# Substitutions in an antibody Fv against a bacterial aldolase

The target was a bacterial TalC/MipB family fructose-6-phosphate aldolase.

Target sequence: MHTLASQGIKTNVTLIFSVAQGLMAAKSGATYISPFVGQLDDGGNEGLKLIRDLRTVMDNYGFSTEIIASSLRTIKDVEEVAIASSHIAAIPEALIPSLWEHALTTEGIAQYTRDWGNMNGPT

Starting Fv, with each chain numbered sequentially: VH: QVQLQQPGSELVRPGASVKLSCKASGYDFKLSYTHWVKQRPGQGLEWIGNIFPYDRSTNYNEKFKRKATLTVDTSSNTAYMELSSLTSEDSAVYFCTVYGLSYWGQGTSVTVSS VL: DVVMTQTPLSLPVSLGDQASISCRSSQSVLSDYGFNYLHWYLQKPGQSPKLLIYKADYLDSGVPDRFSGSGSGTDFTLKISRVEAEDLGVYFCSQSFNGSFTFGGGTKLEIK

A model of the two together, with the target as the first chain:
């Protein structure tokens, strides 16, 4: 990880389920970390809390690592991870028409839509 | 489509153990919690515990920590629950369920008879 | 342990009636981010439970809009605006907050 970052290669550490995992990835020079909201919720854990806690840690340490909120299942999930201060949301292709019908005309949503197909992880 | 296959019934003797299977398909088994739920005749539902196949971590309802053992075989996409030291109180239907208890197997009816 | 208490235990109805089922939790299931980790299931005889409503008020895919959920924190209600024969069975609430899963004792919706 650290060696790849020193060579200018952008990295995404996926399958983040804890603050400790995210912190270790950020200290190793990850460009992105991808916490899995849906899987945490399925296990009886709050996925949104992990997003907020990771953001707090990134800000407190001054890391440039960005959070990609992953495994989102509903339009409300997309909205709530934005409120929880995730940098990026991985939006499932199936949700895109519904986001557009909610009068979401922002270029930002369209950009995430174009980027989402390259993200690794379960959905 | 999510599918969870469970055997229909098991007849076991008191004091023995039984290993129940839950064969999964139609989703990413390794990255999904598998949960187990007990239902006795005429009674409600009790959560037994879960397992996350990726790291095999488990969480148990305290009531079942000394009764149930959860394992997985990721090569066959199968979750297992072993029930030990069986008594008549263990006679029930046992479900496996995934996606935060959204999709359920049909359940295995375990009968403990002398 | 979070105890889930359902009332009533039995709810006799005629087809076309409204039905209302209450679920109370011994502790709040409301997250800091405004989600209520409270879910509703229907179990028909000989079948496994079927999810109807998740996080208090979101209908699961394919569930008719005559079903609705409401409430927050500790007090929740499932409503059926017009009961149909396919709605008969036992309804359970559940909570999934803070790593534990508990169920209400069930409410049997049956014909008068």
């Amino acid at each position: 990880m650290h060696t790849l970052a020193s060579q200018g290669i952008k990295t995404n550490v996926t399958l983040i389920f804890s603050v400790a995992q995210g912190l270790m990835a950020a200290k190793s020079g990850a460009t992105y970390i991808s916490p899995f909201v849906g899987q945490l919720d399925d296990g009886g854990n709050e996925g949104l809390k992990l997003i907020r806690d990771l953001r707090t840690v990134m800000d407190n340490y001054g890391f440039s690592t960005e959070i990609i909120a992953s495994s989102l299942r509903t339009i409300k999930d997309v909205e709530e991870v934005a409120i929880a201060s995730s940098h990026i949301a991985a939006i499932p292709e199936a949700l895109i028409p519904s986001l557009w019908e909610h009068a979401l005309t922002t270029e930002g949503i369209a950009q995430y839509t174009r980027d989402w197909g390259n993200m690794n992880g379960p959905t | 489509q999510v599918q969870l296959q469970q055997p229909g019934s098991e007849l076991v003797r008191p004091g023995a153990s039984v290993k129940l299977s839950c064969k999964a398909s139609g989703y990413d088994f390794k990255l999904s919690y598998t949960h187990w739920v007990k239902q006795r005749p005429g009674q409600g539902l009790e959560w037994i515990g879960n397992i996350f196949p990726y790291d095999r971590s488990t969480n148990y309802n305290e009531k079942f920590k000394r009764k149930a053992t959860l394992t997985v075989d990721t090569s066959s996409n199968t979750a297992y629950m072993e029930l030990s030291s069986l008594t008549s109180e263990d006679s029930a239907v046992y479900f496996c369920t995934v996606y935060g208890l959204s999709y359920w197997g049909q359940g295995t009816s375990v009968t403990v008879s002398s | 342990d979070v105890v889930m208490t359902q009332t009533p235990l039995s709810l006799p109805v005629s087809l076309g009636d409204q039905a209302s089922i209450s679920c109370r939790s011994s502790q709040s299931v409301l997250s800091d981010y405004g989600f209520n980790y409270l879910h509703w299931y229907l179990q028909k005889p000989g079948q496994s439970p079927k999810l109807l409503i998740y996080k208090a008020d979101y209908l699961d895919s394919g569930v008719p809009d005559r079903f609705s959920g409401s409430g927050s924190g500790t007090d929740f209600t499932l409503k059926i605006s017009r009961v149909e024969a396919e709605d008969l069975g036992v309804y359970f609430c559940s909570q999934s907050f803070n790593g534990s899963f508990t169920f209400g004792g069930g409410t049997k919706l049956e014909i008068k």

None of these binders was made or assayed; all structures and binding effects were computed.

## Round 1: heavy-chain N50S

Set against the starting design, the N50S variant was predicted to bind about equally well. Asn50, in CDR-H2, had only grazed target Gly43, and serine made no stable contact, suggesting that the position contributed little. The starting design remained the parent.

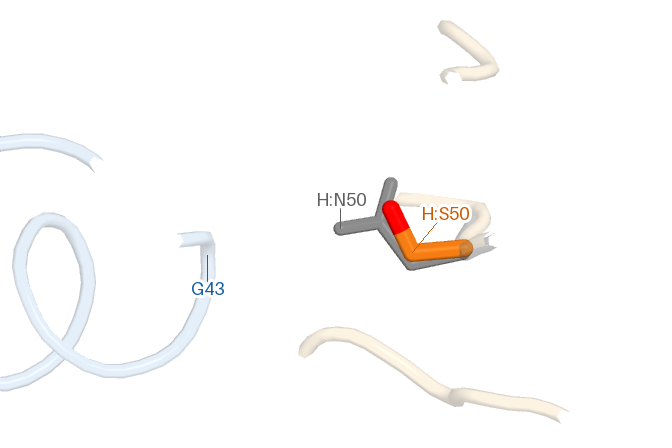
Heavy-chain N50S near target Gly43, with the old side chain gray, the new one orange and the target blue. The close-ups each come from a single predicted structure, whose polar contacts are dashed; the text follows the consensus of the predictions, so the two can differ.

## Round 2: light-chain F35I

The F35I variant formed a tighter predicted complex than the parent. In CDR-L1, Phe35 had rested against target Leu48, Lys76 and Glu80; isoleucine kept Leu48 and Glu80. Light-chain Tyr37 gained a hydrogen bond to target Glu46, while light-chain Phe97 lost contact with that residue. The smaller hydrophobic side chain may have fitted better against these helices. This variant became the parent.

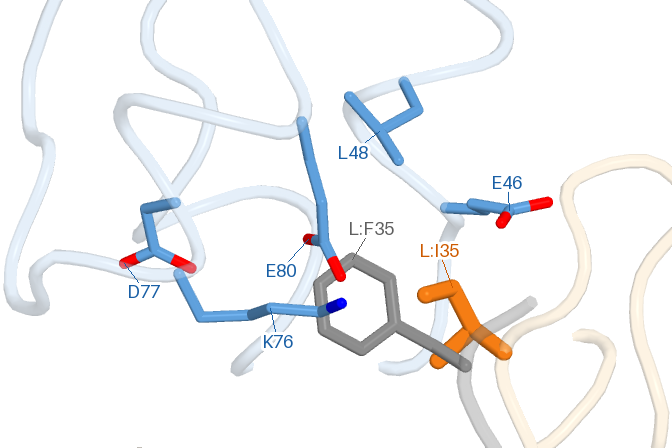
Light-chain F35I with target Leu48, Lys76 and Glu80.

## Round 3: heavy-chain Y27E and D55L

Together, Y27E and D55L improved predicted binding. Position 27, in CDR-H1, had no lasting target contact with either side chain. In CDR-H2, Asp55 had also lacked one, but leucine lay against target Phe17, which heavy-chain Tyr54 now reached too. Replacing a carboxylate with a hydrocarbon beside an aromatic ring was a plausible source of the gain, although neither substitution was tried alone. Both were carried forward.

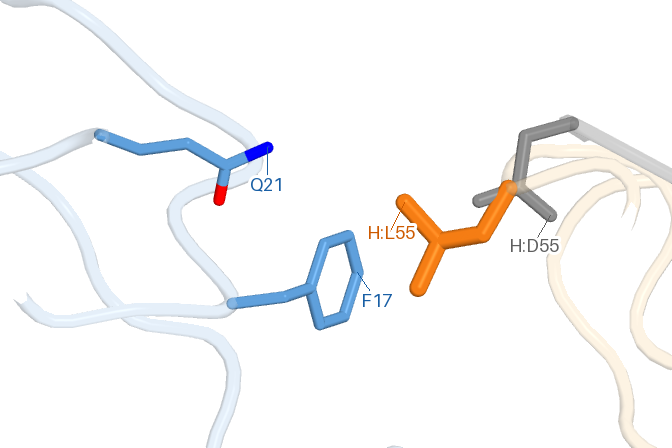
Heavy-chain D55L with target Phe17 and Gln21.

## Round 4: heavy-chain L31I

In the model, L31I left the strength of the interface essentially intact. This CDR-H1 residue contacted target Leu15 as either isomer, consistent with their similar size and hydrophobicity, although its backbone hydrogen bond to target Gln39 was lost. The parent was retained.

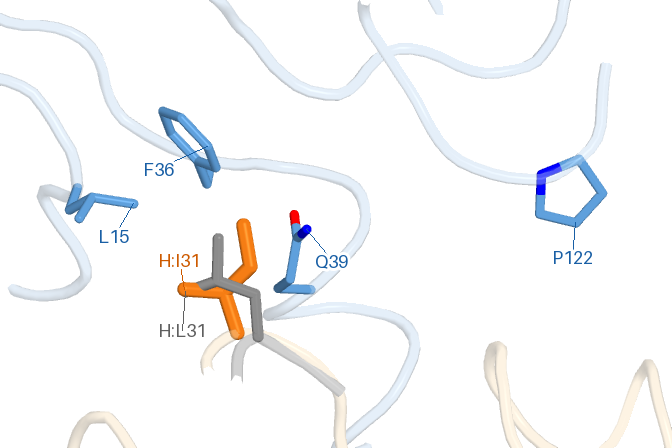
Heavy-chain L31I with target Leu15, Phe36 and Gln39.

## Round 5: light-chain Y58V

Y58V brought neither gain nor loss in predicted binding. Valine at this CDR-L2 position leaned on target Lys76 as tyrosine had, so the contact apparently did not require an aromatic ring. The substitution was not adopted.

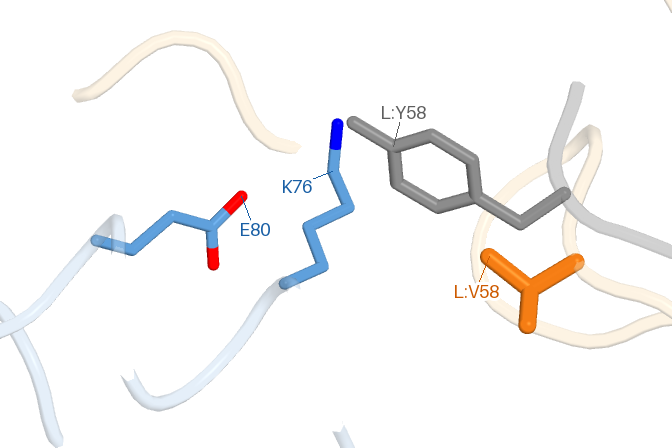
Light-chain Y58V with target Lys76 and Glu80.

## Round 6: heavy-chain Y33P

Compared with the parent, the Y33P variant showed far inferior predicted binding. Tyr33, in CDR-H1, had covered target Gln39, Asp42 and Gly43, whereas proline reached only Asp42. Heavy-chain Phe52 and Tyr54 also lost their respective contacts with target Phe17 and Leu15, and new contacts from heavy-chain Leu31 and Ser32 did not compensate. The broad ring probably both covered the target helix and supported the neighboring loop. The variant was discarded.

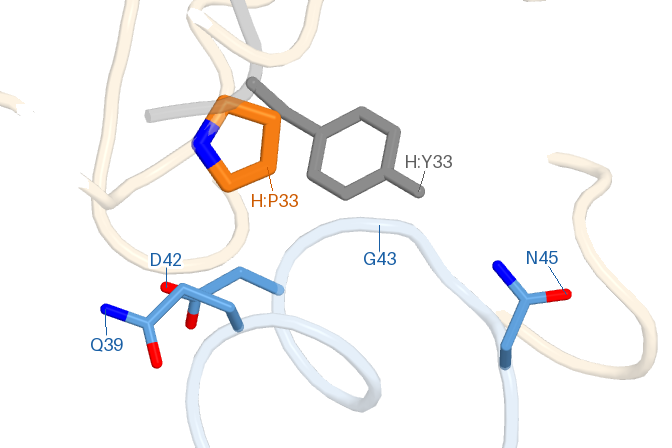
Heavy-chain Y33P with target Gln39, Asp42 and Gly43.

## Round 7: heavy-chain Y54W and light-chain Y33P

The variant combining Y54W and Y33P was expected to bind about as tightly as the parent. Heavy-chain Trp54 kept tyrosine's contact with target Leu15 but not Phe17. In CDR-L1, Tyr33 had lain across target Glu46, Lys49 and Arg52, while proline met Leu48 and Lys49. Light-chain Asp32 gained a salt bridge to target Arg52, possibly offsetting the lost hydrogen bonds from light-chain Ser31 and Tyr37 to target Glu46. The parent was unchanged.

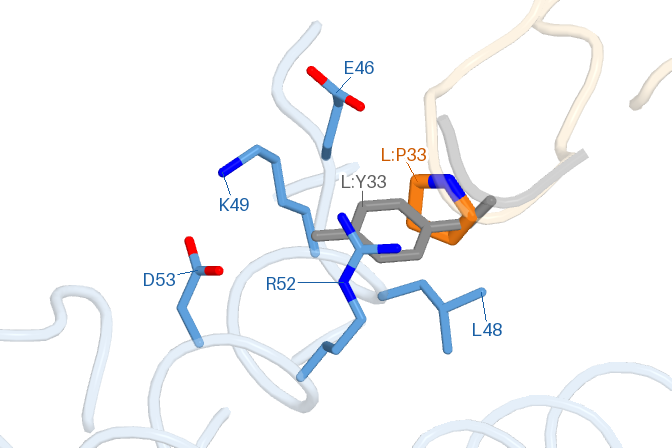
Light-chain Y33P with target Glu46, Leu48, Lys49 and Arg52.

## Round 8: heavy-chain Y54W and light-chain Y33K

Pairing Y54W with Y33K made predicted binding far worse. Heavy-chain Trp54 contacted both target Leu15 and Phe17, as tyrosine had. Light-chain Lys33, however, kept only Arg52 of tyrosine's target partners, bringing two positive charges together. Light-chain Asp32 also approached the similarly charged target Glu46, which lost its hydrogen bond from light-chain Tyr37. Because this variant differed from that of round 7 only at light-chain position 33, the lysine was implicated, probably through charge repulsion. Neither substitution was kept.

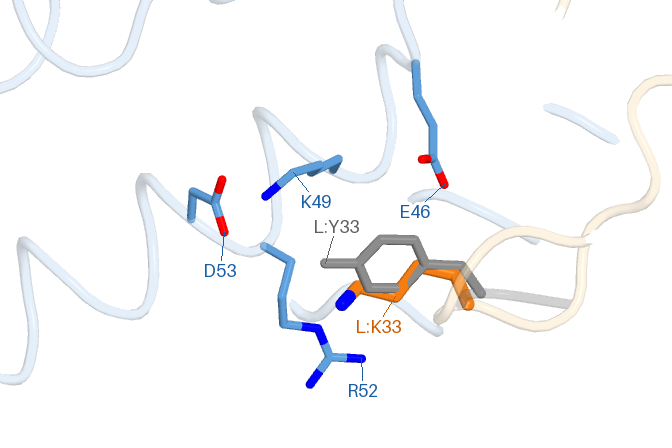
Light-chain Y33K with target Glu46, Lys49 and Arg52.

## Round 9: heavy-chain Y33G and Y54F

Y33G with Y54F greatly weakened the modelled interface. Phe54 preserved the contacts with target Leu15 and Phe17, but Gly33, lacking a side chain, held none of tyrosine's. Heavy-chain Phe52 shifted from target Phe17 and Gln39 to the vacated Asp42 and Gly43. Given round 6, loss of the ring at position 33 was the likelier cause, though it was not isolated here. The parent was retained.

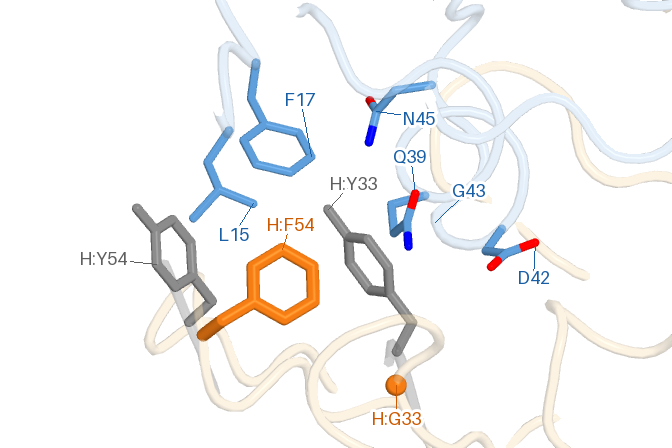
Heavy-chain Y33G and Y54F with target Leu15, Phe17, Gln39, Asp42 and Gly43.

## Round 10: light-chain Y33L

Y33L offered no predicted advantage or penalty. Leucine kept tyrosine's contacts with target Lys49 and Arg52 and exchanged Glu46 for Leu48. As with proline, an uncharged side chain seemed sufficient, presumably by resting on the hydrocarbon portions of these basic residues. It was not carried forward.

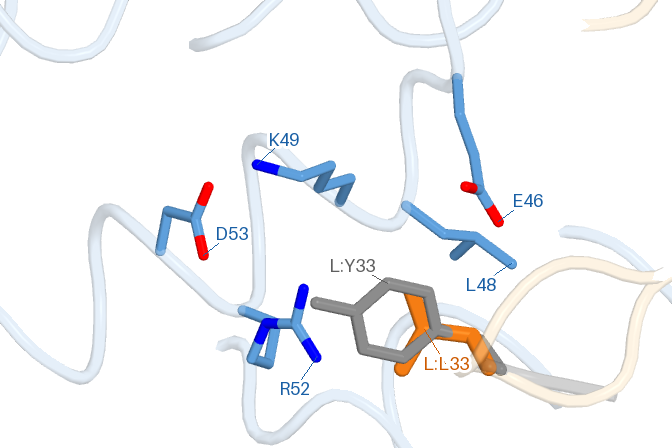
Light-chain Y33L with target Glu46, Leu48, Lys49 and Arg52.

## Round 11: heavy-chain Y33Q and Y54N, light-chain G99H

Against the parent, the variant carrying Y33Q, Y54N and G99H had much poorer predicted binding. Heavy-chain Gln33 replaced tyrosine's broad contact with a hydrogen bond to the backbone of target Gln39, and heavy-chain Asn54 only brushed target Leu15 and Phe17. In CDR-L3, His99 kept glycine's backbone hydrogen bond with target Gly44 and added packing and a hydrogen bond to target Asn45. The new polar contacts apparently could not replace two aromatic rings, although the individual effects were unresolved. All three substitutions were dropped.

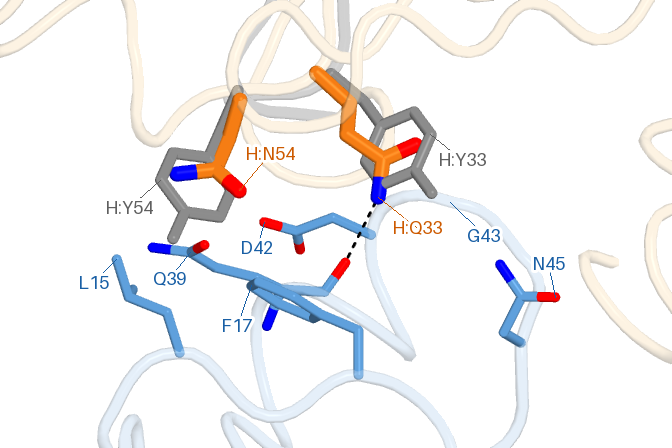
Heavy-chain Y33Q and Y54N with target Leu15, Phe17, Gln39, Asp42 and Gly43.

## Round 12: heavy-chain L31T, light-chain I35A and Y54S

The variant with L31T, I35A and Y54S formed a complex predicted to be about as tight as the parent's. Heavy-chain Thr31 kept the backbone hydrogen bond to target Gln39 but lost Leu15. Light-chain Ala35 scarcely reached target Leu48 and Glu80, and the light-chain framework residue Ser54 lost tyrosine's marginal contact with target Thr74. New interactions, including a hydrogen bond from heavy-chain Tyr33 to target Asn45, may have compensated, but the contacts did not clearly explain the tolerance. The parent stayed in place.

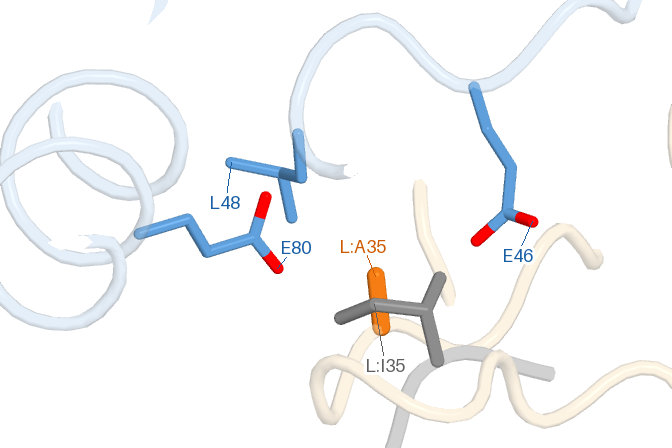
Light-chain I35A with target Glu46, Leu48 and Glu80.

## Round 13: heavy-chain Y33F and G100N, light-chain Y54L

Combined, Y33F, G100N and Y54L made no appreciable difference to predicted binding. Heavy-chain Phe33 covered target Gln39, Asp42 and Gly43 just as tyrosine had, suggesting that the ring mattered more than the hydroxyl. In CDR-H3, Asn100 kept glycine's backbone hydrogen bond to target Asp42 and added packing against it. Light-chain Leu54 made no stable target contact. None was adopted.

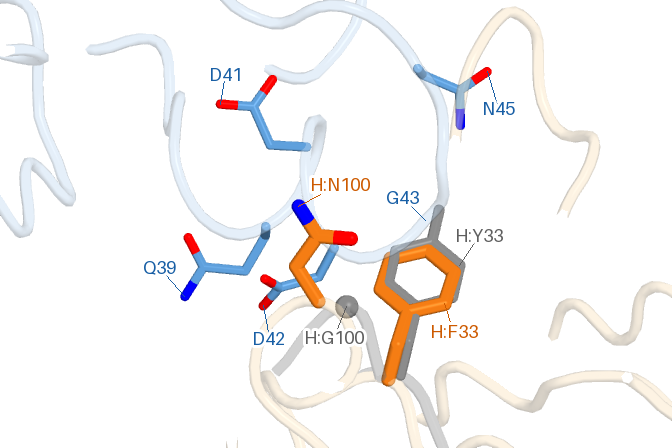
Heavy-chain Y33F and G100N with target Gln39, Asp42 and Gly43.

## Round 14: heavy-chain L31I and S32N, light-chain Y54T

L31I, S32N and Y54T together strengthened the modelled interface. Heavy-chain Ile31 kept both of leucine's interactions, with target Leu15 and Gln39. Heavy-chain Ser32 had made no stable contact, but the longer asparagine reached target Gln39 with a hydrogen bond. Light-chain Thr54 did not engage the target, and light-chain Lys55 traded a salt bridge with target Glu80 for one with Asp41. Since L31I alone had been neutral, Asn32 was the most plausible contributor, although no variant isolated it. All three were carried forward.

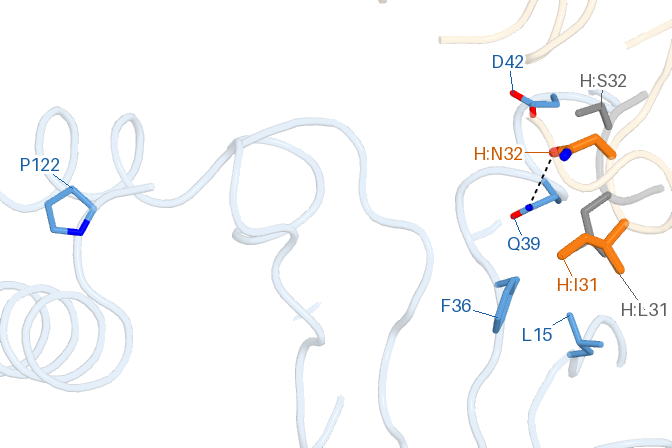
Heavy-chain L31I and S32N with target Leu15, Gln39 and Asp42.

## The resulting design

The round 14 variant was the best overall, with a confidently modelled interface and far better predicted binding than the starting design. It carried heavy-chain Y27E, L31I, S32N and D55L, and light-chain F35I and Y54T.

Final Fv: VH: QVQLQQPGSELVRPGASVKLSCKASGEDFKINYTHWVKQRPGQGLEWIGNIFPYLRSTNYNEKFKRKATLTVDTSSNTAYMELSSLTSEDSAVYFCTVYGLSYWGQGTSVTVSS VL: DVVMTQTPLSLPVSLGDQASISCRSSQSVLSDYGINYLHWYLQKPGQSPKLLITKADYLDSGVPDRFSGSGSGTDFTLKISRVEAEDLGVYFCSQSFNGSFTFGGGTKLEIK

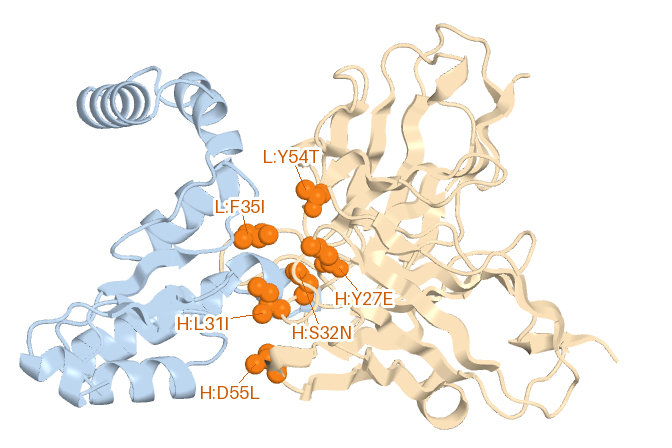
The final complex, with the target pale blue, the binder pale orange and side chains that differ from the start as orange spheres.

## What the predictions favored for this target

The clearest preference was for an aromatic ring at heavy-chain position 33, over target Asp42 and Gly43. Phenylalanine was tolerated, whereas every variant with proline, glycine or glutamine there had far worse predicted binding. Around target Leu15 and Phe17, the predictions favored hydrophobic cover from heavy-chain Ile31, Phe52, Leu55 and an aromatic residue at 54.

Polar partners lined the target stretch from Gln39 to Glu46. Heavy-chain Asn32 hydrogen-bonded to Gln39, and heavy-chain His35 and Gly100 to Asp42. Light-chain Gly99 paired with the Gly44 backbone, light-chain Ser31 and Tyr37 hydrogen-bonded to Glu46, and light-chain Lys55 formed salt bridges with target Asp41 and Asp77. Most of these positions were never varied, so their individual importance remained uncertain.

On the light chain, isoleucine was favored over phenylalanine at position 35, and position 33 accepted tyrosine, leucine or proline. The predictions argued chiefly against placing a positive charge there, beside target Arg52, and against trading the heavy-chain aromatic contacts for small or polar side chains.